Designing a nanobody against a wheat relative's MO25-like protein

Our target is the MO25-like protein of Aegilops tauschii subsp. strangulata, possibly just one domain of it. The site is a largely helical surface, with hydrophobic side chains bordered by polar and charged ones.

Here is the target: FFQLLGDILLERTNSSVMLRYVSSKENLIVLMNLLRDPSQPIQVEAFHIFKLFTANKNKPRDITSILVANKSKIIRFLNAFTLEKEDRVFESDKAQVLADVMAMKL

And here is the starting binder, a nanobody of 118 residues: QVQLVESGGGLVRPGGSLRLSCAASGSSITGLDLGWYRQAPGKQRELVARINLLGGINYADSVKGRFTISRDNAKNAVYLQMNSLKPEDTAVYYCNARSMLRPGDQYWGQGTQVTVSS

Computed backbone of the complex, before any changes:
Amino acid sequence: FFQLLGDILLERTNSSVMLRYVSSKENLIVLMNLLRDPSQPIQVEAFHIFKLFTANKNKPRDITSILVANKSKIIRFLNAFTLEKEDRVFESDKAQVLADVMAMKL
Amino acid sequence: QVQLVESGGGLVRPGGSLRLSCAASGSSITGLDLGWYRQAPGKQRELVARINLLGGINYADSVKGRFTISRDNAKNAVYLQMNSLKPEDTAVYYCNARSMLRPGDQYWGQGTQVTVSS
Repeated sequence: FFQLLGDILLERTNSSVMLRYVSSKENLIVLMNLLRDPSQPIQVEAFHIFKLFTANKNKPRDITSILVANKSKIIRFLNAFTLEKEDRVFESDKAQVLADVMAMKL
Repeated sequence: QVQLVESGGGLVRPGGSLRLSCAASGSSITGLDLGWYRQAPGKQRELVARINLLGGINYADSVKGRFTISRDNAKNAVYLQMNSLKPEDTAVYYCNARSMLRPGDQYWGQGTQVTVSS
């Protein structure tokens, strides 16, 4: 399911679909709940999609408001979120998301 | 699947400018994060600039204010405008593309030499 969603979002002709997806506060809330899922594979897939919300240069105000309101929780989650196997790319992505979240303001 | 070819390197005097280009082929860069890295002799490869698929940009502190990264998805290309060049910017510059959603998909160019010297 998550891999299919990722494929759809990455299609060249689906740029407007990706922008609509990352502009939805309902989608963000679903992903933030999935980040807390006890299954690490689900957490990892949710994280890869969550990165798109933080990477969006032109976040709608309601998206920014949710991220800022939950900034401390997101930072605590990311600091504790590790893979059992070493993965330098995952750690690099996590560091970038941390930096983006820490810099956010309303 | 994505092949990257850098161009625009060369010899330039301090204070000068160069514009690097990276042409991508094989697949579209629209869904990819793109970046420029550099490696000077005897040093590790370091990030210079990245531009993500949604327009977010990050620069290394040493180049902020002097370098500008941009992308043109329609031309399948990424660029690095380098102004106010210093001898310390001398390095081989590499174009990099990677998937944000599938981080194992990463591609590198062969590099282009930039030399800043009197």

Residues are numbered sequentially along each chain, not by an antibody scheme. Every structure and every effect on binding here is computed, not measured. We compare each candidate with the working design, the best so far, which at first is the starting nanobody.

If we introduce T30S and G31I in CDR1 together with G104T in CDR3, what we see is tighter predicted binding. The binder's Thr30 lay against target Arg12, whereas Ser30 only grazes Ser15. Gly31 hardly reached target Leu10, but Ile31 packs against Thr13 and Asn14. Position 104 makes no lasting contact either way, and binder Leu101 loses target His48. The added bulk at 31 may help, though we cannot separate the three substitutions. All three enter the working design.

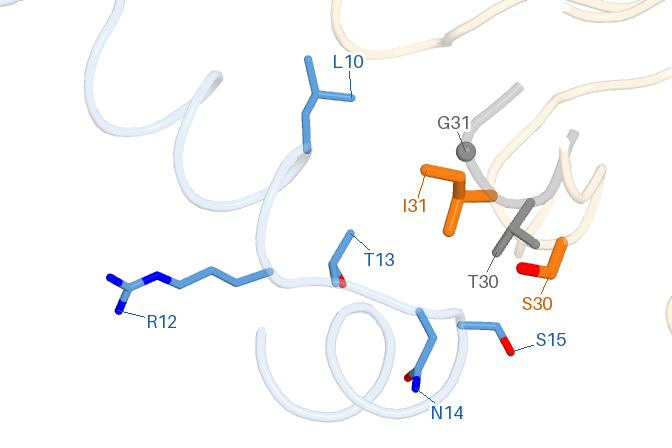
G31I and T30S near target Leu10, Arg12, Thr13, Asn14 and Ser15, with old side chains gray, new ones orange and target residues blue. The close-ups each come from a single predicted structure, whose polar contacts are dashed; only those that persist from model to model count as bonds in the text.

Now the binder is altered by M100I, in CDR3. Its predicted grip is greatly loosened. Met100 hydrogen-bonds through its backbone to target Lys51 and rests against Lys51, Leu52 and Ala55. With isoleucine, the complex cannot be modelled reliably. Perhaps a side chain that branches near the backbone cannot lie where flexible methionine does. We keep Met100.

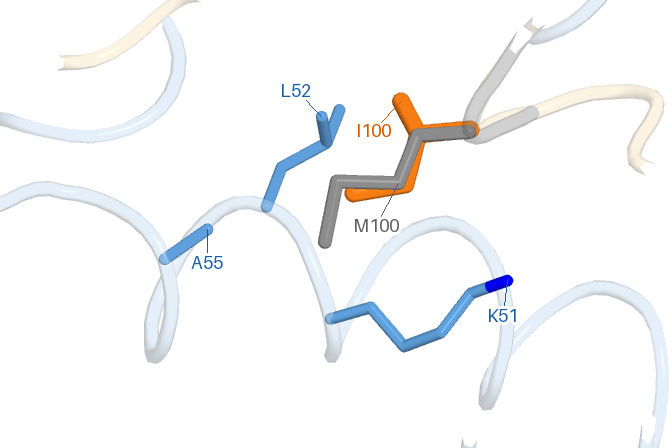
M100I beside target Lys51, Leu52 and Ala55.

In terms of predicted binding, L54I in CDR2 is a large step backward. The binder's Leu54 nestles among target Leu19, Leu52, Ala55 and Asn56, and forms a backbone-to-backbone hydrogen bond with Lys57. The isoleucine version finds no convincing placement. These side chains are isomers, so shape probably matters here as well as hydrophobicity. Leucine stays.

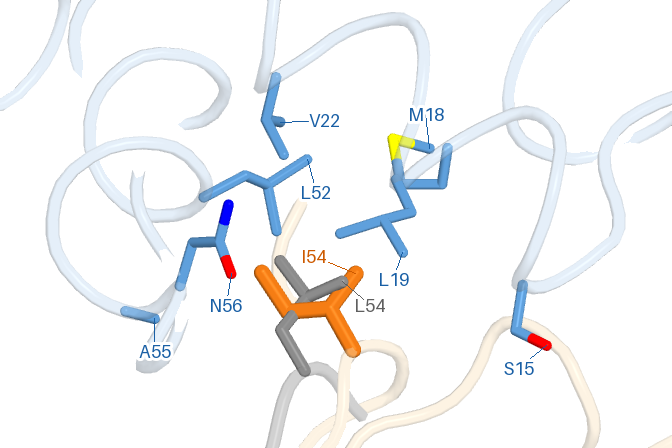
L54I among target Leu19, Leu52, Ala55 and Asn56.

The T104Y variant, in CDR3, is predicted to bind more avidly than the working design. Threonine had no stable contact, while tyrosine hydrogen-bonds to target Asp87 and packs against Asp87 and Val89. Its ring offers reach and a nonpolar face, and its hydroxyl suits a carboxylate. We carry Tyr104 forward.

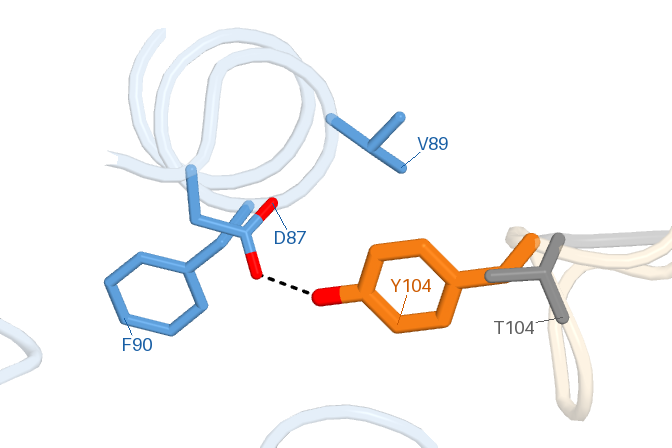
T104Y near target Asp87, Val89 and Phe90.

If we introduce L53P in CDR2, we see much tighter predicted binding. Leucine and proline both lie against target Met18, so the contacts change elsewhere. Binder Ile31 gains Met18 and Leu54 gains target Val22, while Met100 loses target Ala55. Proline restricts the backbone, and may hold the loop in a shape that seats its neighbours better. Pro53 joins the working design.

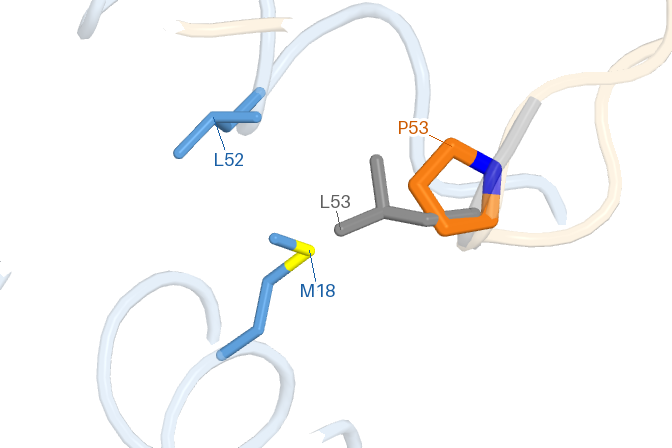
L53P beside target Met18 and Leu52.

We alter the binder by L54Y, and its modelled grip is loosened considerably. Leu54 now touches target Met18, Leu19, Val22, Leu52, Ala55 and Asn56. Tyrosine gives up Val22, Leu52 and the backbone bond to Lys57. Binder Ile31 also loses target Asn14, and Pro53 loses Met18. The ring seems too bulky for this pocket, so we set it aside.

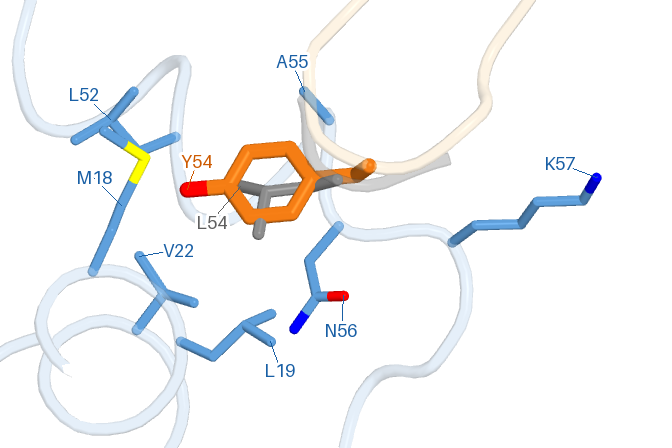
L54Y among target Met18, Leu19, Val22, Leu52 and Lys57.

For predicted binding, L54M is a step backward from the working design. Methionine keeps all of leucine's contacts, including the backbone bond, and binder Arg102 even gains a hydrogen bond to the backbone of target Gln3. The contacts do not explain the loss, though a more flexible chain may cost more to hold still. We retain leucine.

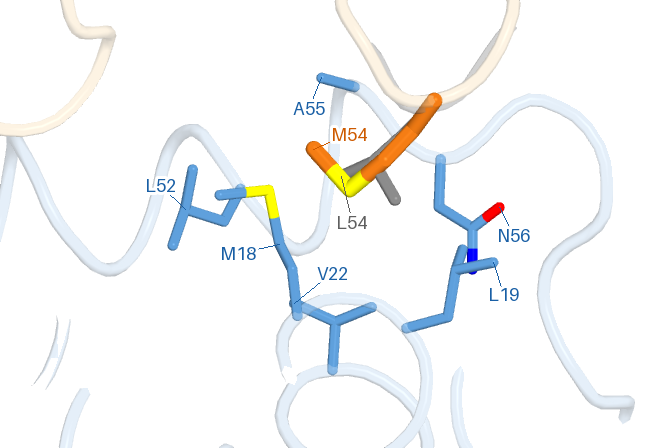
L54M among target Met18, Leu19, Val22 and Leu52.

The N52V variant, in CDR2, is expected to bind far less avidly. The binder's Asn52 packs against target Ala55 and hydrogen-bonds to its backbone. Valine's side chain cannot form that bond and merely brushes Ala55, while binder Leu54 loses target Val22, Leu52 and Ala55. This suggests that the asparagine helps position the loop, and we keep it.

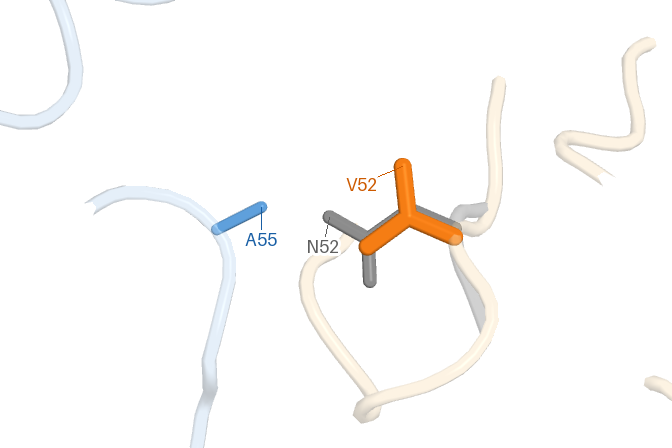
N52V beside target Ala55.

If we introduce Y104I, we see looser predicted binding. Tyrosine's hydrogen bond to target Asp87 disappears, along with its packing against Asp87 and Val89. Like threonine before it, isoleucine makes no lasting contact, presumably because it is too short. Tyr104 remains.

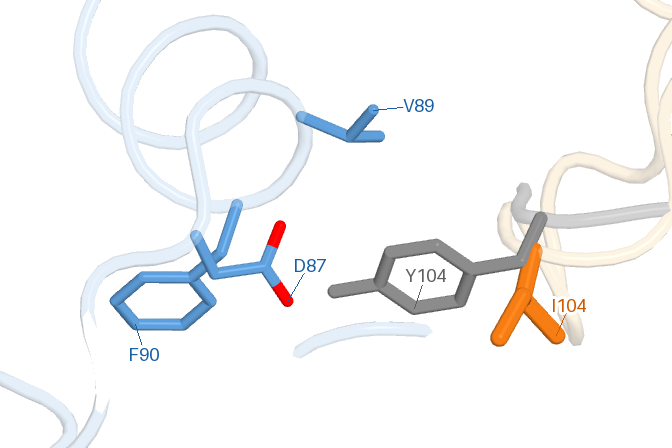
Y104I near target Asp87, Val89 and Phe90.

Next the binder is altered by G55F, in CDR2. Its computed grip is sharply weakened. Gly55 only skims target Lys57, and with phenylalanine there is no trustworthy model of the complex. The loop may need a backbone turn that favors glycine, or may simply lack room for a ring. We leave glycine in place.

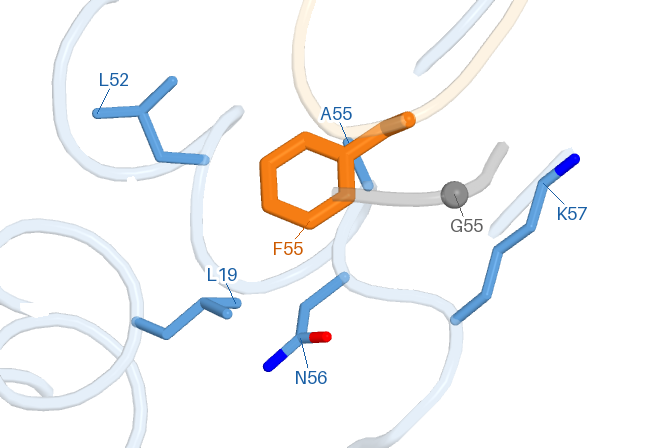
G55F near target Ala55, Asn56 and Lys57.

In terms of predicted binding, N58L in CDR2 is a setback. The binder's Asn58 sits against target Gln96, which leucine scarcely reaches. An amide is plausibly a better neighbour for glutamine than a hydrocarbon is. Asn58 stays.

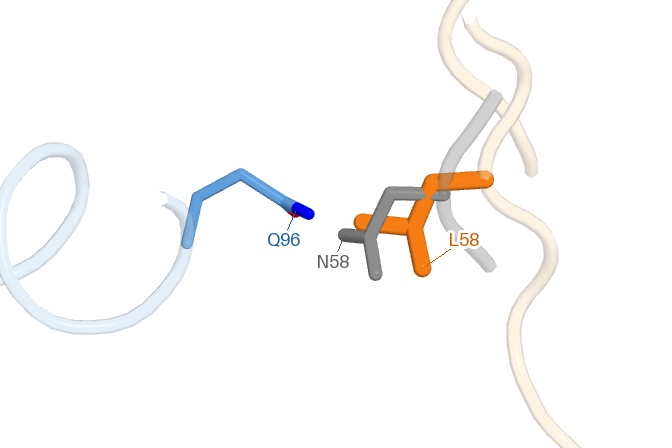
N58L beside target Gln96.

The variant combining L54Y, N58Q and L101N is predicted to bind far less avidly than the working design. It changes the pocket leucine, the neighbour of target Gln96, and CDR3's Leu101, which packs against target Leu9, Ile49 and Leu52. No dependable complex emerges. A polar asparagine looks ill suited to that greasy patch, but L54Y was already very costly alone, so we cannot judge the other two. None is kept.

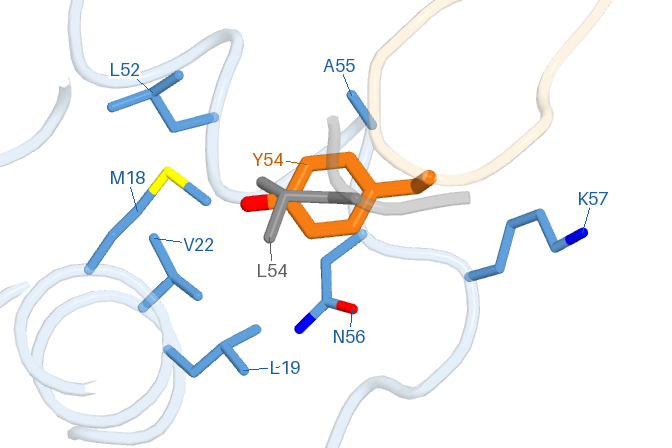
L54Y, one of this candidate's substitutions, among target Met18, Leu19, Val22 and Leu52.

If we introduce N52D, predicted binding becomes much looser. Aspartate is nearly the same shape as asparagine, yet it loses the hydrogen bond to target Ala55 and makes only glancing contact. Neither aspartate nor valine has a side chain that can donate to a backbone carbonyl, which would account for both results. We stay with asparagine.

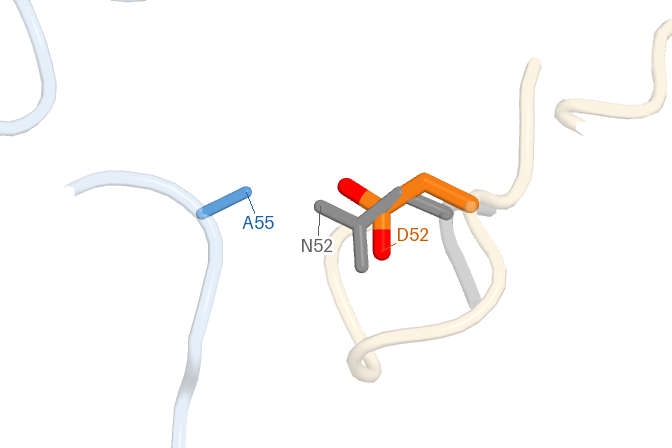
N52D beside target Ala55.

The binder is altered by L54V, N58D and Y104E together, and its predicted grip is greatly loosened. Val54 keeps the backbone bond to target Lys57 but loses Val22 and Leu52. Asp58 hardly meets target Gln96. Glu104 has none of tyrosine's contacts, and might be repelled by target Asp87. Any of these could contribute, and we adopt none.

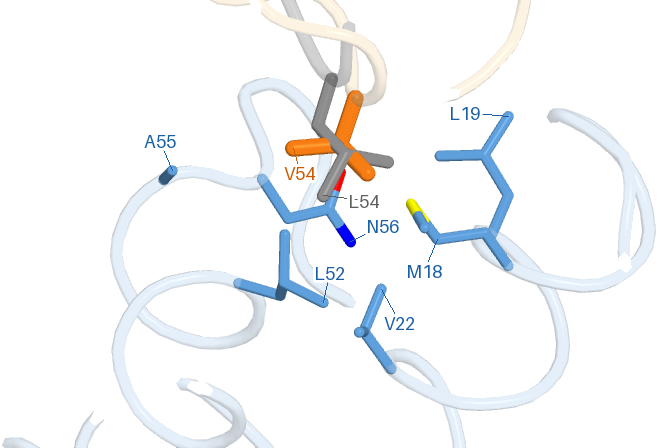
L54V, one of this candidate's substitutions, among target Met18, Leu19, Val22 and Leu52.

Tried again, now alongside Pro53 and Tyr104, L54I is a large step backward in predicted binding. This time we have a model to inspect. Isoleucine still touches target Met18, Leu52, Ala55 and Asn56, but loses Leu19, Val22 and the backbone bond to Lys57. Its earlier branch point apparently keeps it from settling as leucine does. Leu54 is retained.

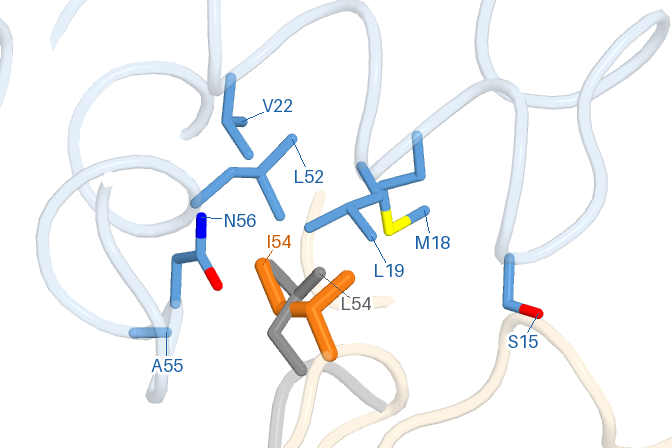
L54I among target Met18, Leu19, Val22 and Leu52.

The P103H variant, in CDR3, is expected to bind less avidly. The binder's Pro103 packs against target His48 and Val89, and histidine only brushes them. Proline's compact ring probably both fits this spot and steadies the loop, so we keep it.

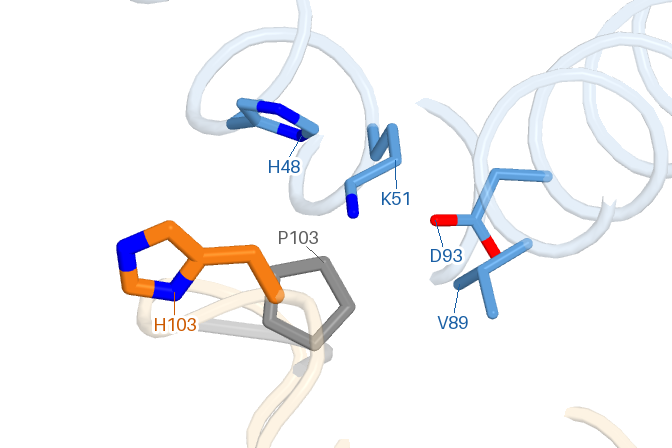
P103H near target His48 and Val89.

The best design overall is therefore the one carrying T30S, G31I, L53P and Tyr104 in place of the original glycine. It is predicted to bind far better than the start, with a confidently modelled interface.

Here is its sequence: QVQLVESGGGLVRPGGSLRLSCAASGSSISILDLGWYRQAPGKQRELVARINPLGGINYADSVKGRFTISRDNAKNAVYLQMNSLKPEDTAVYYCNARSMLRPYDQYWGQGTQVTVSS

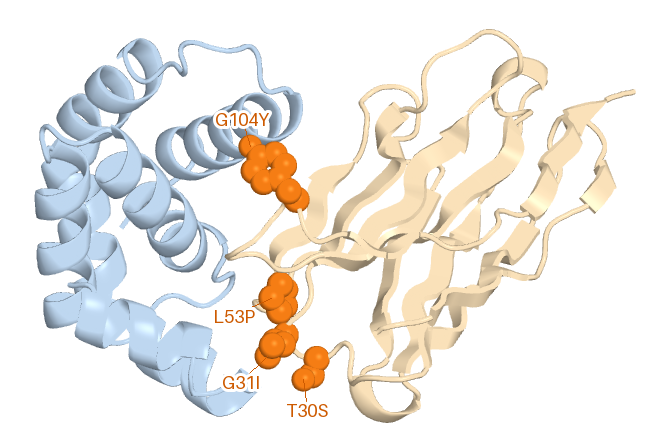
The whole final complex, with the target pale blue, the binder pale orange and side chains that differ from the start as orange spheres.

So what does this target want? The predictions favor a precisely shaped CDR2. Binder Leu54 fills the pocket formed by target Met18, Leu19, Val22 and Leu52, and bonds to the backbone of Lys57. Around it, they favor Asn52 to bond with target Ala55, a rigid Pro53, glycine at 55, and Asn58 against target Gln96.

In CDR3, they favor flexible Met100, compact Pro103, and a tyrosine at 104 that reaches target Asp87 and Val89. The model also places binder Leu101 on the hydrophobic patch, Ile31 against target Thr13, Asn14 and Met18, and Arg98 in a salt bridge with target Asp93, despite Lys51 nearby, although none of these was tested alone.

The predictions argue against replacing Leu54, even with a close relative, and against losing the hydrogen-bond donor at 52. They also disfavor a ring as large as phenylalanine's at 55, leucine at 58, histidine at 103, and early branching at 100 or 104. On this surface, hydrophobicity appears to pay only when the shape fits.